User: This site mixes exposed hydrophobic side chains with charged and polar ones across strands and helices, so a binder must cover greasy surface without burying charges unpaired. The target is TsaB, the dimerization subunit of the tRNA threonylcarbamoyltransferase complex, from the Parcubacteria group.

Target sequence: MRKNKNSKNKYILYLNASKDKELDVFLISGNKIIDKIIQAGDYKVSEYLLKLIEQILRNNKIKLTDLKAIMTITGPGPFTSLRIAVAAANTLAYGLEIPVVGITNKQGLTNNEKLVKLGLSKLSTAKVGKYISPFYNRPPNITISKK

Starting nanobody: QVQLVESGGGLVQAGGSLRLSCAVSGRTDIVQYTGWFRQAPGKEREFVATIRAFNGPTLYADSVKGRFTISRDTAKNMVFLQMNSLKIEDTALYYCAVDVGYSDKPPSDLKAYNYWGQGTQVTVSS

The two are predicted to dock like this:
């Protein structure tokens, strides 16, 4: 890294695992999305999420310690994918001592740029040490009787 | 799904220059790399150059380094190949192709590329 002065605590990592068969990892500087990786198709979120995070950081020549916050969609969406993304976001935020922001997409917005804006607005009041949970919208499995 | 259309091919004398364009449309947000490949008659399709859609590396085949330059116009979803000092052996059908999703490094293997154009012919005469 030629200029690593002022690179620390400058970037925001955005994760969206709430879409069917799609995993979005964006890198944000200020209010602007500066890089995107979108993995579509059949894949395992547990296998690819950290690879995409590592790739977006490496391609921008930044380190995990340059992150100042992490944002992720908490739901609604696929149960397993959301759990993995939220767990990764919380774990990274804990280890890096930075805030983590959860975005619950109750309105069903498909535009990541609008979701990023929502997360940025929440970031202004976010505190280190406060962690997020997935939002589950799957109805209970209620079986009353089959006789 | 991504669609690609090449243009700018033609007939040019050895030592001349030509600029190829690749218009990328459809789901351009999933594109990681856009590359150029070429295929001469009776030969396998071979890598020429690739560029990342955002910050990241470019890569050139050794046979074109210093003569060809890959570039992009992000606002227009265009990728270009400037070909200078053309040689007879550069004669080929030139394809653009896109790699989507995770890529550990700039891909030079044609199997890494998910979507392809139909190609534009470049013919270099003596």

How do they meet?

Reply: CDR1 lies against the target's strands, CDR3 mainly meets its helical surface, and CDR2 touches both. Numbering is sequential along each chain, not by an antibody scheme. All structures and binding effects here are computed estimates, untested by experiment.

User: Is Arg52→Ile in the binder's CDR2 good or bad for binding?

Reply: Arg52→Ile is predicted to be very bad. The arginine forms a salt bridge with target Asp35 and rests against Asn59, whereas the variant has no reliable pose. Isoleucine is short and uncharged, so the lost charge pairing is a likely cause.

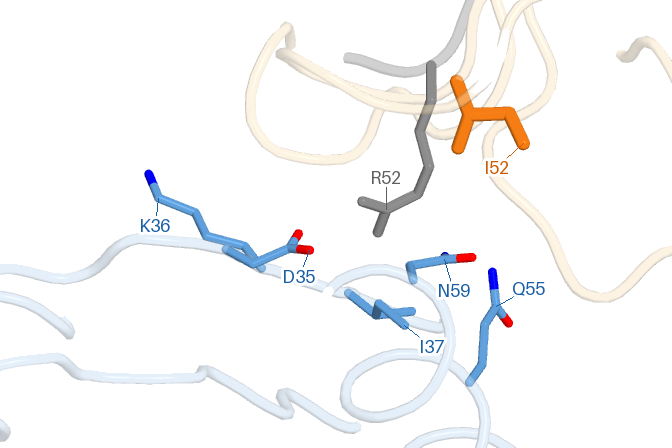
Arg52→Ile, with the old side chain gray, the new one orange, and target residues including Asp35 and Asn59 blue. Here and below, any dashes link polar atoms that lie close in one sampled model; a bond that most other predictions lack is treated as absent in the text.

User: Does the variant with Asn55→Gly and Asp104→Ser gain or lose affinity?

Reply: Neither; predicted affinity is about the same. Binder Asn55 gives up a hydrogen bond to target Asn60, and Asp104 its salt bridge and backbone hydrogen bond to target Arg58. Neither replacement makes a lasting contact, so these links appear dispensable. The starting design stays.

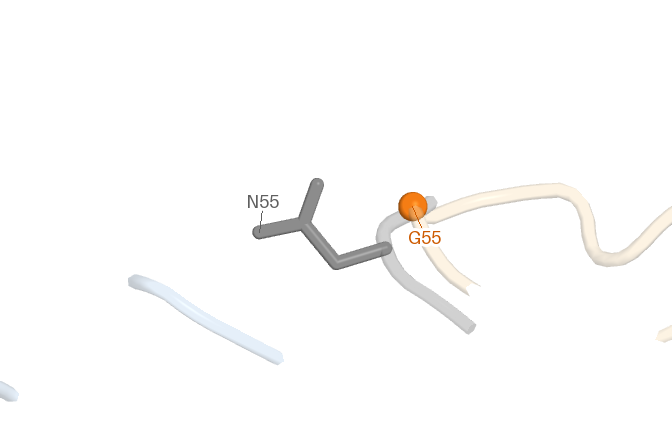
Asn55→Gly, with no target residue near enough to draw.

User: Does Tyr102→Val in CDR3 make binding tighter?

Reply: No, modelled binding is weaker. Tyrosine lies against target Tyr48, Lys51, Leu52 and Gln55, with a backbone hydrogen bond to Gln39. Valine still touches Gln39, Tyr48 and Leu52 but loses the rest, probably being too small to span the patch. Binder Gln32 also loses its hydrogen bond to the backbone of target Lys36.

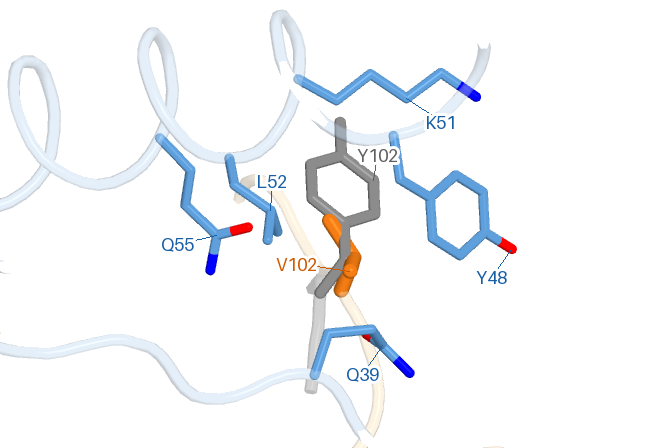
Tyr102→Val beside target Tyr48, Lys51 and Leu52.

User: After Pro57→Val in CDR2, does binding go down?

Reply: No, it is predicted to stay level. Proline only grazes target Asn59, and valine has no consistent partner. Binder Phe54 gains contact with target Ile33 and Ile34, while the Asn60 hydrogen bond and Arg58 salt bridge disappear. The change is not kept.

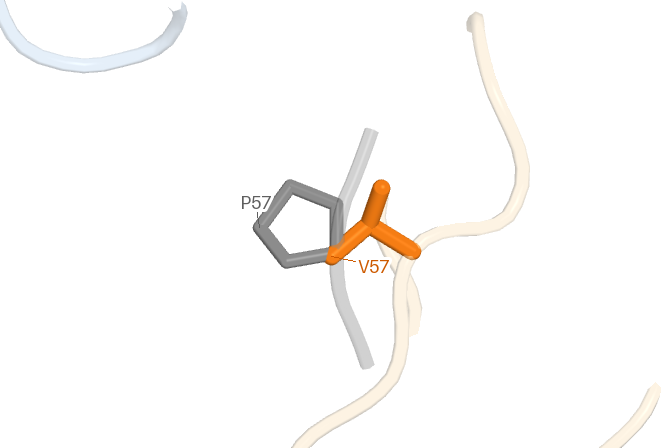
Pro57→Val, with no target residue in drawing range.

User: What affinity change is expected from Arg27→Asn, Tyr102→Glu, Ser103→Thr and Asp104→Tyr?

Reply: A large predicted decrease, with no dependable pose. Binder Arg27 can no longer pair its charge with target Glu22, and an acid replaces the ring at 102. Either could hurt, but the four changes cannot be separated.

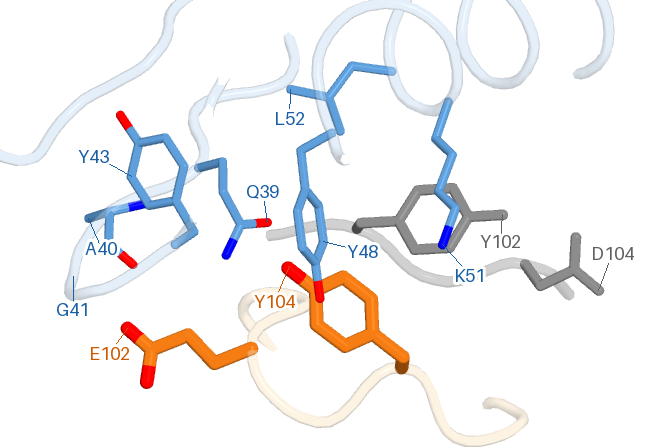
Tyr102→Glu and Asp104→Tyr with target Gln39, Tyr43 and Tyr48.

User: Are Ala53→Arg, Asn55→Gly, Pro57→Asp and Ser103→Pro good or bad together?

Reply: Very bad, by prediction, and the binder's placement becomes uncertain. The backbone of binder Ser103 normally hydrogen-bonds to target Gln55. Proline restricts the backbone and lacks an amide hydrogen, so it may disturb that link, though the CDR2 changes could also contribute.

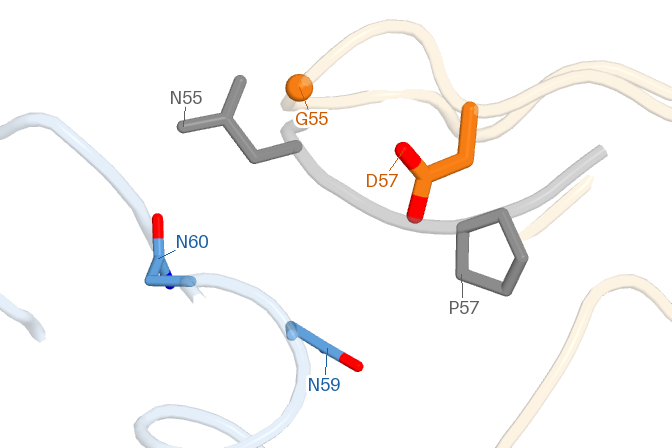
Asn55→Gly and Pro57→Asp near target Asn59 and Asn60.

User: Do Arg27→Gln, Asp29→Asn, Tyr102→Arg and Ser103→Val gain or lose affinity?

Reply: They lose a great deal of predicted affinity, and no clear pose emerges. Target Glu22 loses its positive partner, while binder Arg102 would bring like charge near target Lys51. Both are plausible causes, and neither is isolated.

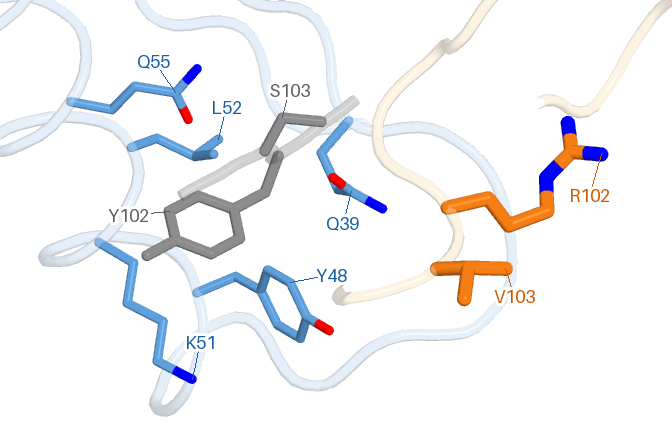
Tyr102→Arg and Ser103→Val beside target Lys51, Leu52 and Gln55.

User: Does the Tyr102→Gln variant bind more tightly?

Reply: No, computed binding is far weaker. Glutamine hydrogen-bonds to target Gln39 and touches Tyr48 and Leu52, but no longer covers Lys51 or Gln55. Binder Gln32 again loses its bond to target Lys36. A flexible amide seems a poor substitute for a broad ring.

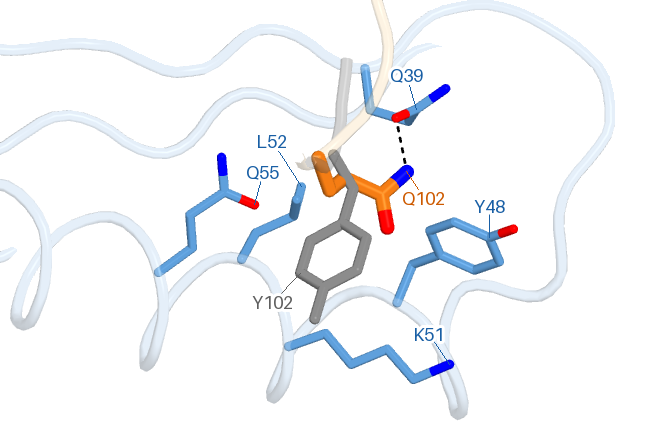
Tyr102→Gln among target Gln39, Tyr48 and Leu52.

User: Does binding drop after Tyr102→Asp?

Reply: Yes, predicted binding drops sharply, leaving no trustworthy pose. Aspartate is short and costly to strip of water, which probably makes it unsuitable against target Tyr48 and Leu52, even with Lys51 nearby.

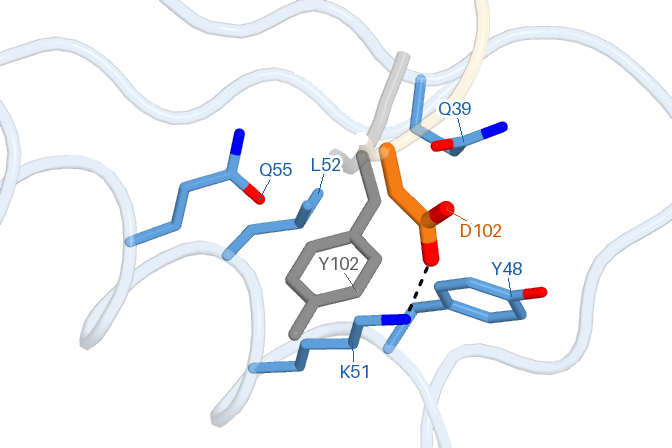
Tyr102→Asp with target Tyr48, Lys51 and Leu52.

User: What is the expected affinity change for Gly101→Asp with Tyr102→Lys?

Reply: A large decrease is expected, with the pose unresolved. Binder Gly101 skims target Ile38 and Gln39, where aspartate may crowd the surface, and lysine replaces the ring with a charge near target Lys51. Their separate effects are unknown.

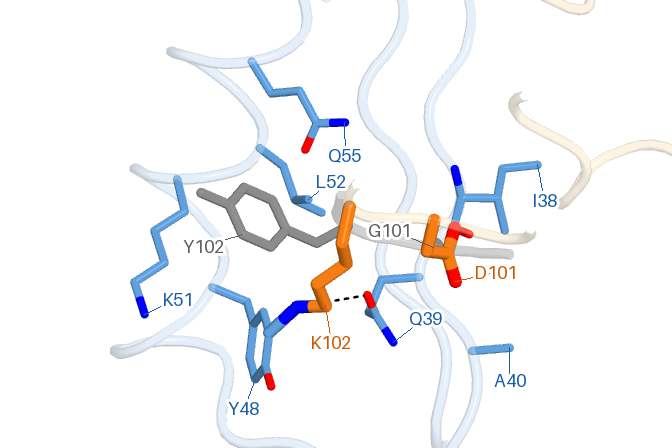
Gly101→Asp and Tyr102→Lys near target Ile38, Gln39 and Lys51.

User: Good or bad for binding: Arg27→Phe with Asp29→Ser in CDR1?

Reply: Very bad in the predictions, with no convincing pose. Phenylalanine cannot replace the salt bridge to target Glu22, and serine may cover less of target Ile38 than aspartate does. CDR1 appears to matter even with CDR3 intact.

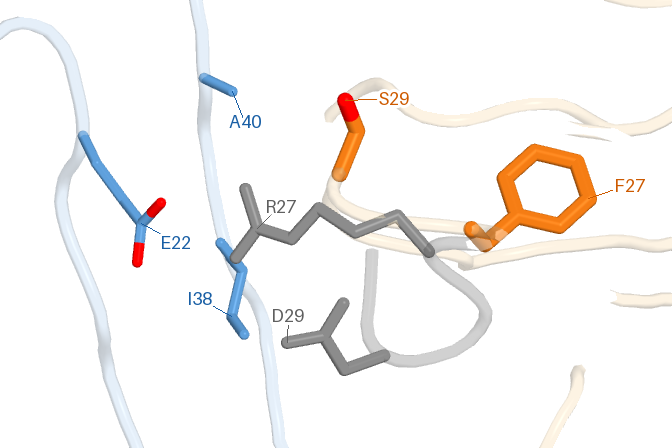
Arg27→Phe and Asp29→Ser beside target Glu22, Ile38 and Ala40.

User: Does Tyr102→Phe tighten binding?

Reply: Yes, predicted binding is tighter, making this the best design so far. Phenylalanine keeps the backbone bond to target Gln39 and the packing against Tyr48, Lys51, Leu52 and Gln55. The Asn60 hydrogen bond and Arg58 salt bridge are lost, so the contacts do not explain the gain. Shedding the hydroxyl may make the ring easier to bury.

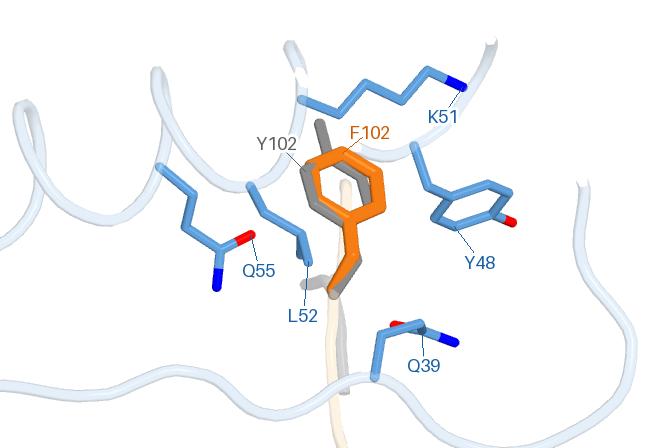
Tyr102→Phe against target Tyr48, Lys51, Leu52 and Gln55.

User: From that design, does binding go down after Arg27→Thr, Asp29→Ile, Phe54→Val and Phe102→Trp?

Reply: Yes, modelled binding falls steeply, and no pose is well supported. The charge facing target Glu22 goes, as does the Phe54 ring covering target Ile33 through Lys36. Tryptophan might be too bulky, but this variant cannot establish that.

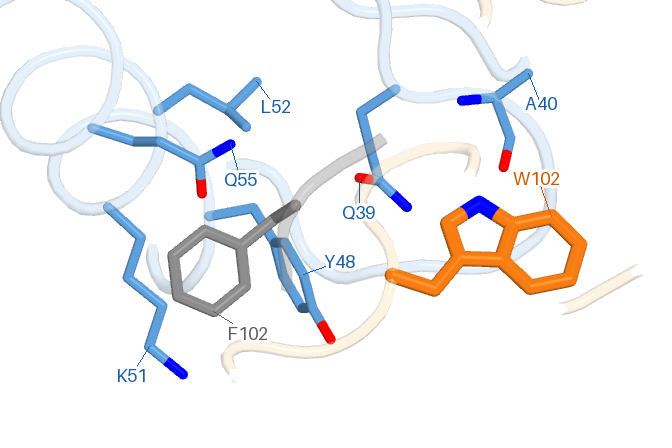
Phe102→Trp near target Gln39, Tyr48 and Leu52.

User: What affinity change is expected from Ile30→Leu, Phe102→Tyr, Ser103→Gln and Asp104→Ser?

Reply: A predicted increase, and all four carry forward. Binder Leu30 keeps contact with target Ile38 and also reaches Ala40. Binder Gln103 retains the backbone bond to target Gln55 and adds a further hydrogen bond and packing there. Tyr102 makes the same contacts as phenylalanine, and position 104 has no stable partner before or after. The added contacts may explain the gain, but no single change can take credit.

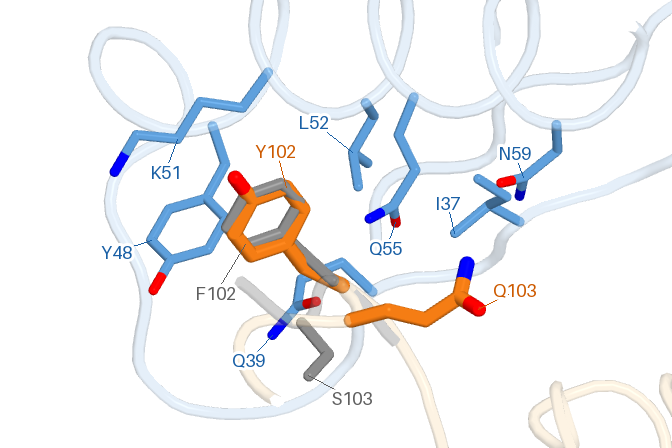
Phe102→Tyr and Ser103→Gln with target Tyr48, Leu52 and Gln55.

User: Is adding Ala53→Arg and Asp99→Leu good or bad?

Reply: Good for predicted binding, so this becomes the best design so far. Neither binder position, 53 in CDR2 or 99 in CDR3, steadily touches the target before or after, and Gln103 loses its packing against target Gln55. The contacts do not account for the improvement; an effect on loop shape is possible.

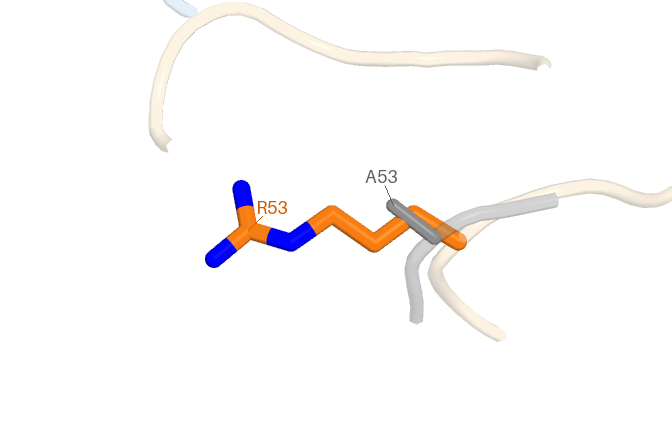
Ala53→Arg, with no target residue close enough to show.

User: Against that design, do Asp29→Val, Gln32→Asn, Asn55→Thr and Gly56→Tyr gain or lose affinity?

Reply: They lose predicted affinity heavily. Binder Val29 still touches target Ile38 and removes a like charge near Glu22. Binder Thr55 meets target Asp35 as Phe54 leaves it, and Tyr56 finds no lasting partner. The shorter Asn32 loses the bond to target Lys36 and the packing against Ile37, merely brushing Gln55. That lost strand anchor is a plausible cause, though not an isolated one.

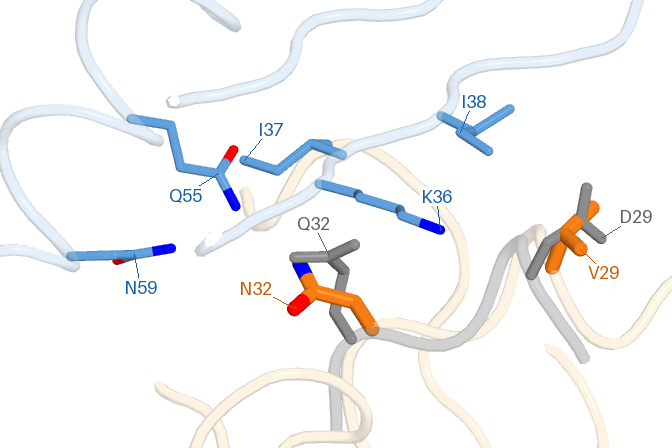
Gln32→Asn and Asp29→Val beside target Lys36, Ile37 and Ile38.

User: With Leu30→Ile, Asn55→Gly, Gln103→Ser and Lys105→Gly, is binding tighter than in the best design so far?

Reply: No, it is predicted to be weaker, so these changes are dropped. Binder Ile30 touches target Ile38 but loses Ala40, while Ser103 keeps the backbone bond to target Gln55. The glycines replace residues with little or no target contact and may loosen the loops. The result fits a preference for Leu30 and Gln103 without proving either.

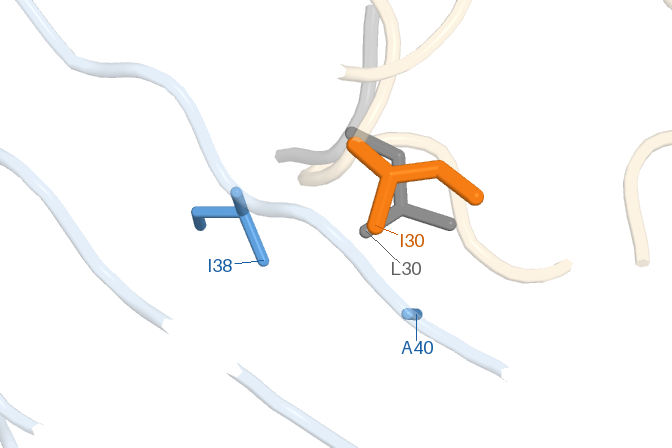
Leu30→Ile next to target Ile38 and Ala40.

User: Which design is best overall, and what does this target want?

Reply: The best carries Ile30→Leu, Ala53→Arg, Asp99→Leu, Ser103→Gln and Asp104→Ser. Its predicted binding is far better than the start's, and its interface is modelled with confidence.

Final sequence: QVQLVESGGGLVQAGGSLRLSCAVSGRTDLVQYTGWFRQAPGKEREFVATIRRFNGPTLYADSVKGRFTISRDTAKNMVFLQMNSLKIEDTALYYCAVLVGYQSKPPSDLKAYNYWGQGTQVTVSS

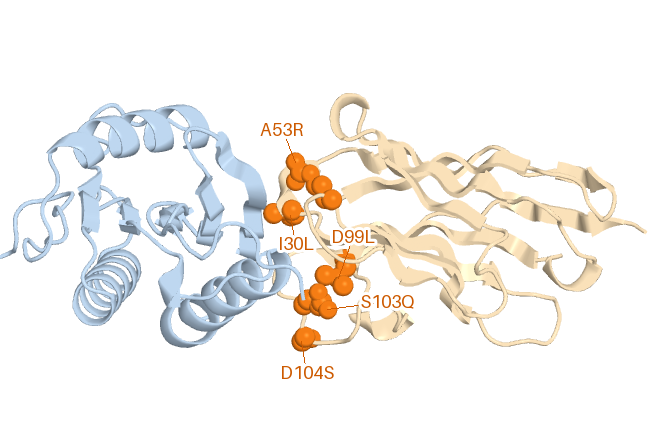
The final complex, with the target pale blue, the binder pale orange, and side chains that differ from the start as orange spheres.

The predictions favor an aromatic ring at binder position 102, spanning target Tyr48, Lys51, Leu52 and Gln55. Tyrosine serves in the final design, although phenylalanine does better in the only direct comparison. They also favor binder Arg52 opposite target Asp35.

Combined changes give less direct support to Arg27 opposite target Glu22, Gln32 reaching the backbone of target Lys36, Phe54 over target Asp35 and Lys36, Leu30 across target Ile38 and Ala40, and Gln103 beside target Gln55. Binder Arg53 and Leu99 are favored as a pair, for unclear reasons, while positions 55, 57 and 104 appear tolerant.

The predictions argue against small, charged or nonaromatic polar side chains at 102, against removing either salt-bridging arginine and, more tentatively, against shortening Gln32 or placing proline at 103.